Design review: a minibinder for a DUF2141 domain-containing protein

Target, a DUF2141 domain-containing protein from Sphingomonadales (possibly one domain of a longer protein): MRFASILVGTALLLGGLTPHTGSATTPRSVELTVAVAGLRSHEGVIRIAVCAPDTGFPQCRQRAVANLVIPAGQTAEAHILLPPGSYAVSAFHDRNNNGRLDKSMGIPREGFAFSRNPPLRMRPATFDEARLEVDRPLRTTVQLRHLL
Starting binder, a 94-residue minibinder: HHSPFSEPFMEAMIRILRRNIRIVRGIRRVLRRALMDAERRKAALGDDDGPEARYLFALIAGLYGALYGSAFLVSTMEEYVKEFEEEIRERRAQ

Predicted starting complex, target first:
């Protein structure tokens, strides 16, 4: 019987595992601070919605990343932790705390605002007009607009 | 947007626009008080459809129009101020 010593073991087979360097990243949250200015009074609350793209801004409440209710006090600020991304903010002063932007003859009677304070149009602001790029801590002031 | 105007001219225009914004906002406060008063007076009449009720309805409609329109006037003036301020800032950054 002949011994065939044919195979020299290759040291190349010892590390069959590559490091799993997939896209596993620690989730990062960034603080968005929304200050609300231009209150005419301090009764009721301010209702703030933070919308992601393609959620029907400014009517995104059911799909909003965040919905906040803050007092209409002397300091009216909201602090929101968000993943880095594009967002748009809408706010209104709900003076009677009924959950709605009250209207007369289709005209808002309460103050409202959009992020970046776009000029008034005869339509709501678009997402792009209100777009915030939130990739580091950001403070923005929204100015309430009053049609009446 | 690039303005053809000199910086001193733009500074003067900003001052004028800001003054006019304050004036229009003052007028709007008077109109808003008149609207609230007219709405109270109409509500006190209940279902009366006499001459005063018809007058107050017309007054309320006119006040809605004036307040609605002047909101866009203020917004337009504010936008011009922002454009002049940005142009000045850009020139000073050169």
């Amino acid at each position: 019987m002949r011994f065939a010593s044919i195979l020299v073991g290759t040291a190349l087979l010892l590390g069959g595992l590559t490091p799993h360097t997939g896209s596993a990243t620690t989730p990062r949250s960034v603080e968005l601070t929304v200050a609300v200015a231009g209150l005419r009074s301090h009764e009721g609350v301010i209702r703030i919605a933070v919308c992601a793209p393609d959620t029907g801004f400014p009517q995104c409440r059911q799909r909003a990343v965040a919905n906040l209710v803050i007092p209409a006090g002397q300091t009216a600020e909201a602090h929101i932790l968000l993943p880095p991304g594009s967002y748009a903010v809408s706010a209104f002063h709900d003076r009677n705390n009924n959950g709605r932007l009250d209207k007369s003859m289709g005209i808002p009677r309460e103050g409202f605002a959009f992020s970046r304070n776009p000029p008034l149009r005869m339509r709501p602001a678009t997402f792009d007009e209100a777009r915030l790029e939130v990739d580091r801590p950001l403070r923005t002031t929204v100015q309430l607009r009053h049609l009446l | 947007h690039h303005s053809p105007f000199s910086e001193p001219f733009m500074e003067a225009m900003i001052r004028i626009l800001r003054r006019n914004i304050r004036i229009v906002r003052g007028i709007r406060r008077v109109l808003r008080r008149a609207l609230m008063d007219a709405e109270r007076r109409k509500a006190a009449l209940g279902d009366d459809d006499g001459p005063e009720a018809r007058y107050l309805f017309a007054l309320i409609a006119g006040l809605y129009g004036a307040l609605y329109g002047s909101a866009f006037l203020v917004s337009t003036m504010e936008e011009y101020v922002k454009e002049f301020e940005e142009e000045i800032r850009e020139r000073r950054a050169q």

The site is built from target loops: R40, the stretch S104 to R109, the stretch P119 to M122, and the tail from R145 to L148. It mixes greasy side chains (M105, I107, L120, M122, L147, L148) with several arginines (R40, R109, R121, R145), so it offers both nonpolar surface and positive charge.

The starting binder meets it with two helices. On helix 1, R28 hydrogen-bonds to the backbone of target H146, R32 lies against target R40 and L148, and E39 forms a salt bridge with target R109. On helix 2, Y64, L67, Y68, A71 and F72 cover the greasy surface, S75 hydrogen-bonds to target R145 and the backbone of target L120, and E79 rests on target P119.

All structures here, and every effect on binding, come out of a prediction model; none has been measured in a laboratory. Each trial mutates the working design, meaning the best design so far, and a mutation is carried forward only when the text says so.

1. Trial 1 makes the mutation I88L, near the end of helix 2. Per the model, I88L probably leaves recognition of the target intact, and the working design stays as it was. Neither the old isoleucine nor the new leucine has a lasting contact with the target. Swapping one nonpolar side chain for another of the same size, away from the interface, plausibly changes little.

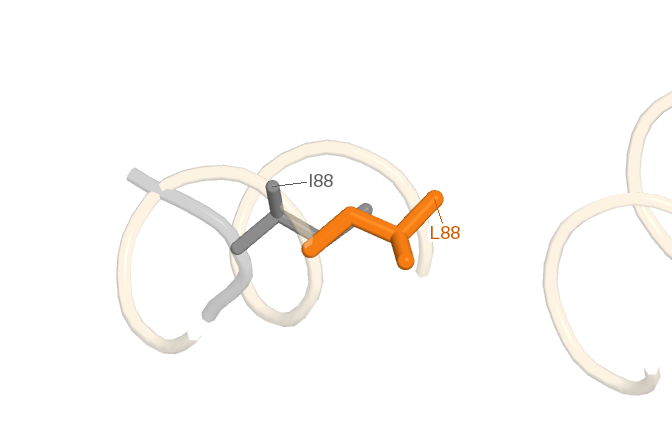
Close-up of I88L, with the old side chain in gray and the new one in orange; no target residue, which would be blue, is close enough to be drawn. These views use one predicted model apiece and draw its polar contacts as dashes; some don't hold up in repeat predictions, and the text doesn't count them.

2. Trial 2 makes the mutation Y64R, on helix 2. The Y64R variant's predicted engagement with the target fades drastically, so Y64 is kept. In the working design, Y64 lies against target S104, M105 and L148. With arginine, the model settles on no trustworthy arrangement, so there are no new contacts to read. A likely reason is that a charged side chain is poorly suited to the greasy surroundings of M105 and L148.

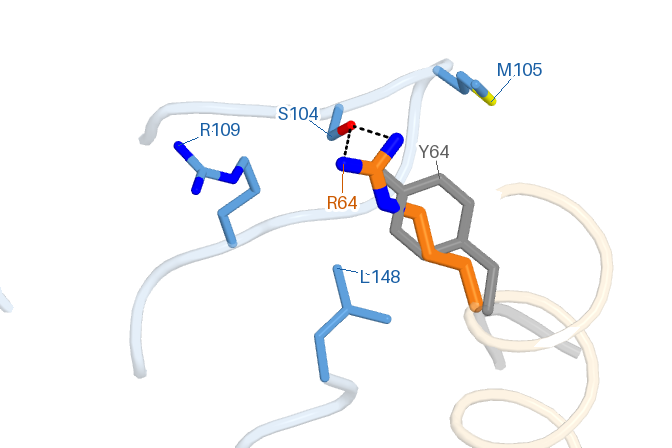
Close-up of Y64R with target residues S104, M105, R109 and L148.

3. Trial 3 returns to the same position with the mutation Y64D. Its predicted standing against the working design is far behind, and Y64 stays. The tyrosine's contacts with target S104, M105 and L148 are again at stake, and again the model gives no dependable pose for the variant. Aspartate carries the opposite charge to arginine yet meets the same fate, which suggests that charge of either sign is the problem here.

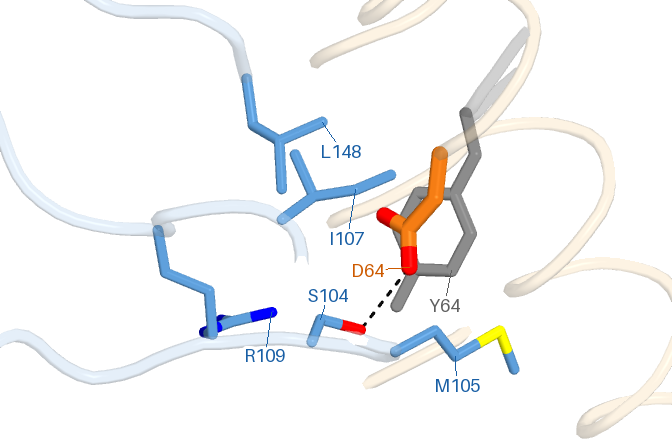
Close-up of Y64D with target residues S104, M105, I107, R109 and L148.

4. Trial 4 makes the mutation A71V, in the middle of helix 2. Under A71V, predicted affinity for the target goes down, and the working design is unchanged. A71 touches target L147; V71 touches both L147 and L120. The added contact comes with a loss nearby, as binder S75 gives up its hydrogen bond to target R145. The larger side chain may be crowding a spot that suits a small one.

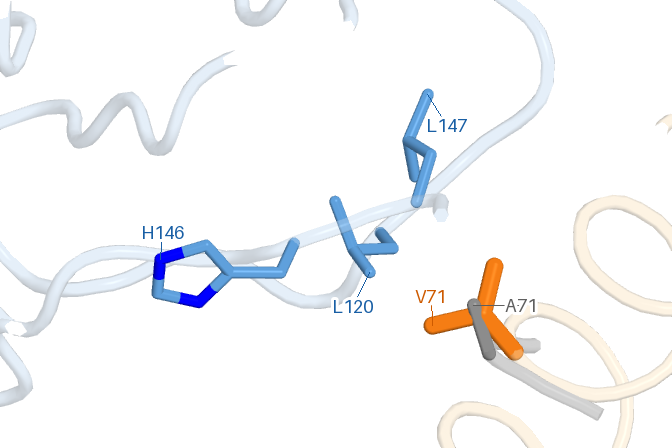
Close-up of A71V with target residues L120, H146 and L147.

5. Trial 5 makes the mutation E39R, on helix 1. Per the model, E39R probably impairs recognition of the target, and severely; E39 is retained. The glutamate forms a salt bridge with target R109. For the arginine variant the model offers no reliable placement. The swap replaces an attraction with a repulsion, since two positive charges would now face each other, and that is a likely cause.

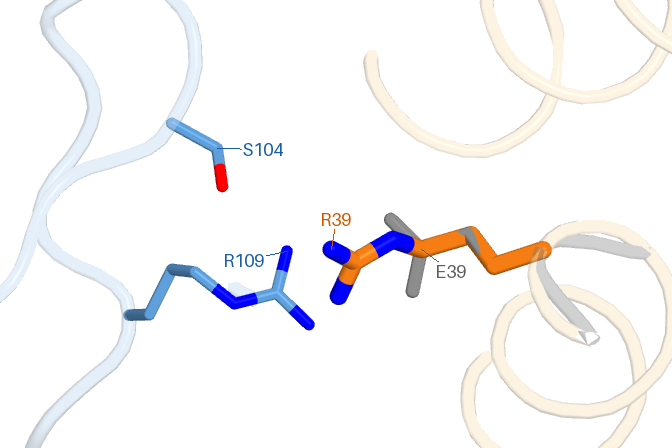
Close-up of E39R, the variant laid onto the earlier design's pose, with target residues S104 and R109.

6. Trial 6 makes the mutation F72L, on helix 2. The F72L variant's engagement with the target likely intensifies, a plain gain, and L72 is carried forward into the working design. Phenylalanine and leucine touch the same three target residues, L120, R121 and M122. Nearby, binder Y64 picks up a contact with target I107 while binder Y68 loses its own. These contacts do not really explain the gain; a smaller, still nonpolar side chain may simply fit better.

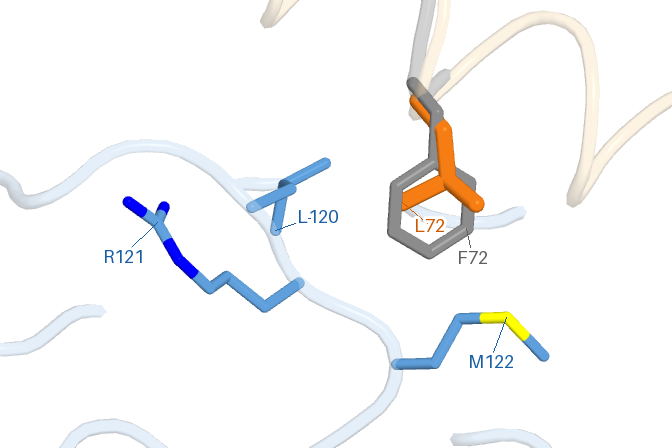
Close-up of F72L with target residues L120, R121 and M122.

7. Trial 7 makes the mutation A71G, back in the middle of helix 2. Set against the working design, A71G is predicted to fall far behind, and A71 remains. The alanine's methyl group rests against target L147. Glycine has no side chain to do the same, and the model finds no pose it can stand behind. Glycine also makes helices more flexible, so the harm may come from the helix as much as from the lost contact.

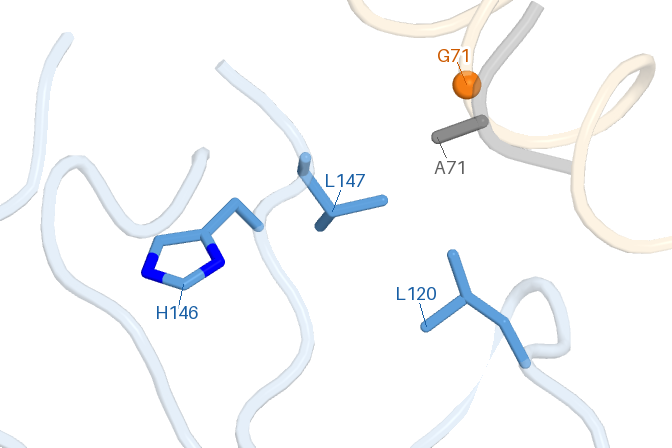
Close-up of A71G with target residues L120, H146 and L147.

8. Trial 8 makes the mutation K42H, toward the end of helix 1. Under K42H, predicted affinity for the target holds steady, and K42 is kept. Neither lysine nor histidine has a lasting contact with the target. The one change at the interface is at a distance: binder Y64 loses a hydrogen bond to target S104, with no visible cost. A position this far from the target plausibly tolerates a change of polar side chain.

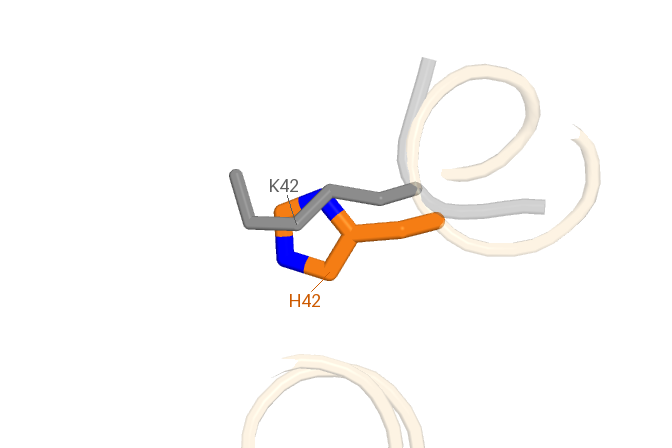
Close-up of K42H, where no target residue is close enough to be drawn.

9. Trial 9 makes the mutation R32M, on helix 1. Per the model, R32M probably impairs recognition of the target, by a wide margin, and R32 stays. The arginine lies against target R40 and L148, despite sharing R40's positive charge. With methionine the model reaches no convincing pose. The contacts do not explain this well: removing a like charge might have been expected to help, and methionine is nonpolar enough to suit L148.

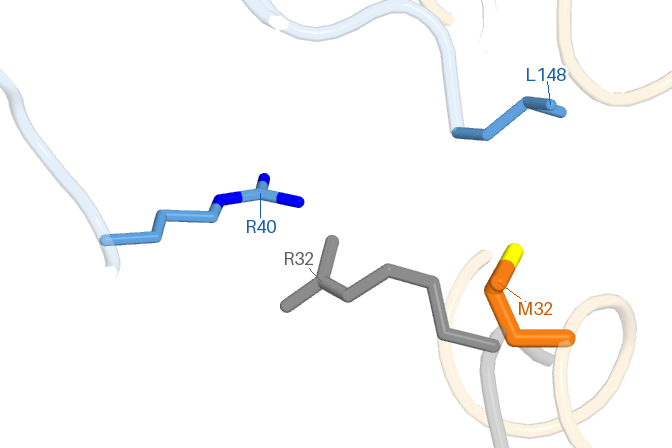
Close-up of R32M with target residues R40 and L148.

10. Trial 10 makes the mutation S75Y, on helix 2. The S75Y variant's engagement with the target likely fades, and the working design stays as it was. S75 touches target L120 and hydrogen-bonds to that residue's backbone and to target R145. Y75 still touches L120 and R145 and gains a hydrogen bond to the backbone of H146, but both of serine's hydrogen bonds go. Binder L72 also loses its contact with target R121. The much bulkier tyrosine may be disturbing its neighbors.

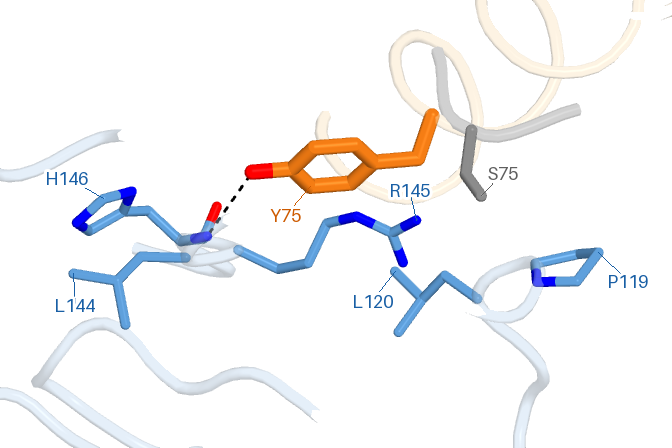
Close-up of S75Y with target residues P119, L120, L144, R145 and H146.

11. Trial 11 makes the mutation Y64I, on helix 2. Against the working design, Y64I is predicted to come out ahead, a plain gain, and I64 is carried forward alongside L72. Before the change, Y64 touches target S104, M105, I107 and L148 and hydrogen-bonds to S104 and R109. Isoleucine keeps all four contacts and gives up both hydrogen bonds. The inference is that a purely nonpolar side chain suits this greasy patch, which also fits the poor showing of arginine and aspartate here.

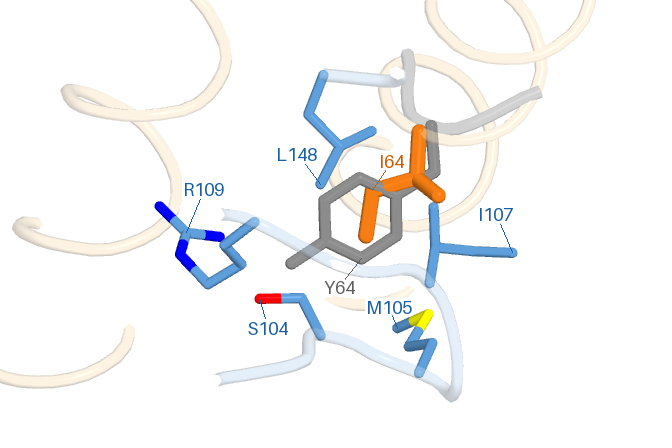
Close-up of Y64I with target residues S104, M105, I107, R109 and L148.

12. Trial 12 makes the mutation V74I, on helix 2. Under V74I, predicted affinity for the target holds steady, and V74 is kept. Although its neighbor S75 is at the interface, residue 74 has no lasting contact with the target as either valine or isoleucine. Adding one carbon to a nonpolar side chain that does not meet the target plausibly matters little.

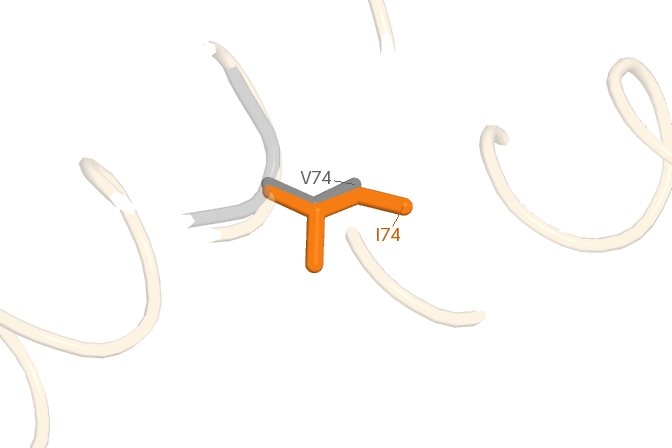
Close-up of V74I, where no target residue is close enough to be drawn.

13. Trial 13 makes the mutation R28V, on helix 1. Per the model, R28V probably impairs recognition of the target, and R28 is retained. The arginine sits near the like charge of target R40 but hydrogen-bonds to the backbone of target H146 and L147. Valine, whose side chain cannot hydrogen-bond, has no lasting contact at all. A salt bridge between binder E78 and target R145 is lost as well. Losing these polar links is the likely reason.

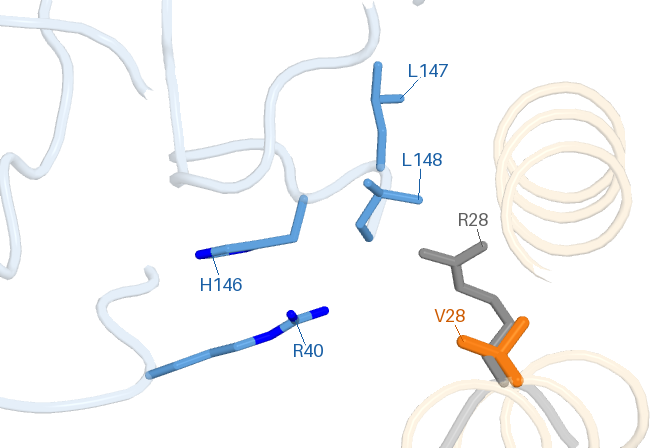
Close-up of R28V with target residues R40, H146, L147 and L148.

14. Trial 14 makes the mutation E39Y, on helix 1. The E39Y variant's predicted engagement with the target fades, and E39 stays in place. Tyrosine is not idle here: it hydrogen-bonds to target S104 and lies against target R109. What it cannot supply is the negative charge behind the glutamate's salt bridge with R109. Together with the arginine variant, this suggests that the charge itself matters at position 39.

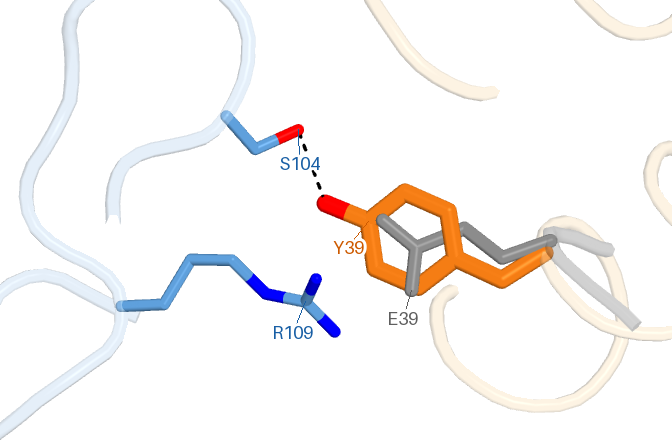
Close-up of E39Y with target residues S104 and R109.

15. Trial 15 makes the mutation G26A, on helix 1. In the prediction, G26A matches the working design, which stays as it was. Neither glycine nor alanine has a lasting contact with the target. The change adds only a methyl group, and away from the interface that plausibly makes little difference.

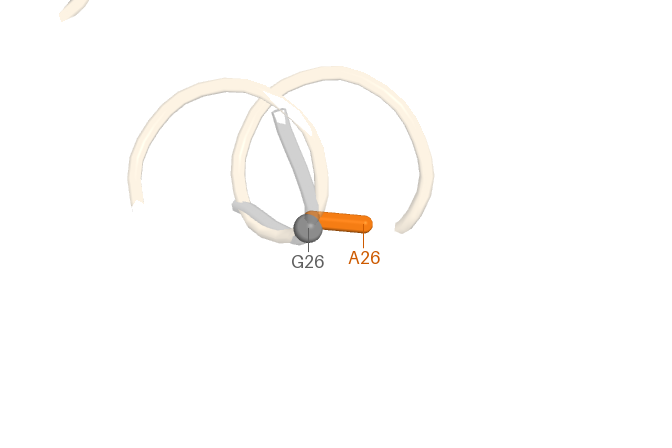
Close-up of G26A, where no target residue is close enough to be drawn.

16. Trial 16 makes the mutation V30E, on helix 1. Under V30E, predicted affinity for the target holds steady, and V30 is kept. In sequence the position falls between R28 and R32, which both reach the target, yet residue 30 has no lasting contact as either valine or glutamate. Even a new negative charge seems to go unnoticed, plausibly because it is too far from the target's arginines.

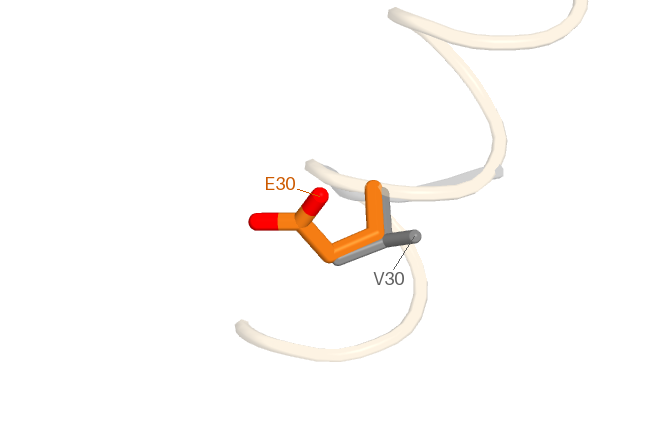
Close-up of V30E, where no target residue is close enough to be drawn.

17. Trial 17 makes the mutation A71P, on helix 2. Per the model, A71P probably impairs recognition of the target, again by a wide margin, and A71 remains. Proline touches target L147, as alanine does, and adds L120, while binder Y68 gains target M122. Elsewhere, I64 loses I107, S75 loses its contact with L120, and E78 loses its salt bridge with R145. Proline disrupts helices, so a distorted helix 2 is a likely cause.

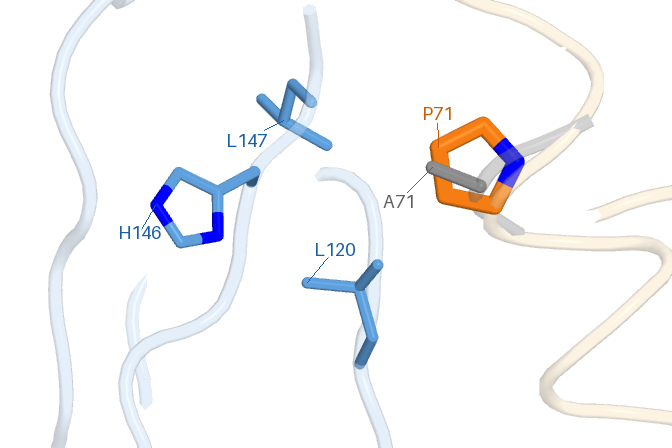
Close-up of A71P with target residues L120, H146 and L147.

The best design overall is the starting binder with F72L and Y64I: HHSPFSEPFMEAMIRILRRNIRIVRGIRRVLRRALMDAERRKAALGDDDGPEARYLFALIAGLIGALYGSALLVSTMEEYVKEFEEEIRERRAQ

It is predicted to bind far better than the start, through an interface the model places with confidence.

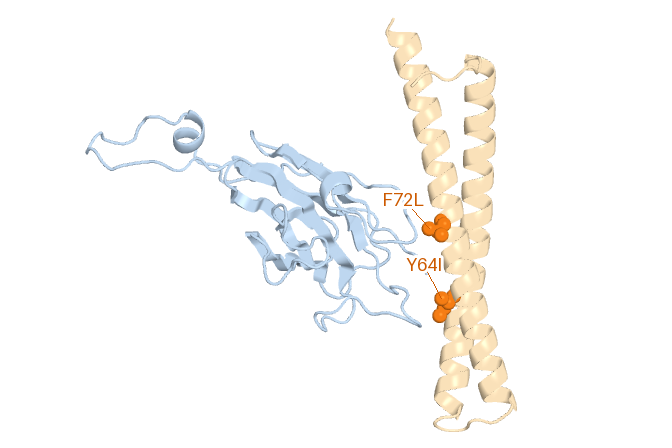
The whole final complex, with the target in pale blue, the binder in pale orange, and the side chains that differ from the start as orange spheres.

What this target wants from a binder, as far as the predictions go, is a greasy strip on helix 2 framed by well-placed polar and charged residues. At position 64, facing target S104, M105, I107 and L148, they favor a nonpolar side chain: isoleucine over tyrosine, and either over arginine or aspartate. At position 72, against L120, R121 and M122, leucine is favored over phenylalanine, though the contacts do not show why. Position 71, against L147, favors alanine; valine, glycine and proline all do worse, so both added bulk and a disturbed helix are best avoided.

Around that strip, the predictions favor glutamate at position 39, where its negative charge pairs with target R109. They favor arginine at position 28, which reaches the backbone of H146 and L147, and serine at position 75, which is small and hydrogen-bonds to R145 and the backbone of L120. Arginine at position 32 also looks worth keeping, although the reason is unclear. In the final model, E78 and E79 pair with target R145 and R121, a sensible use of negative charge near arginines, but neither position was itself mutated.

Positions 26, 30, 42, 74 and 88 have no lasting contact with the target, and the single mutation tried at each is predicted to change little. The predictions offer no reason to look there for stronger binding.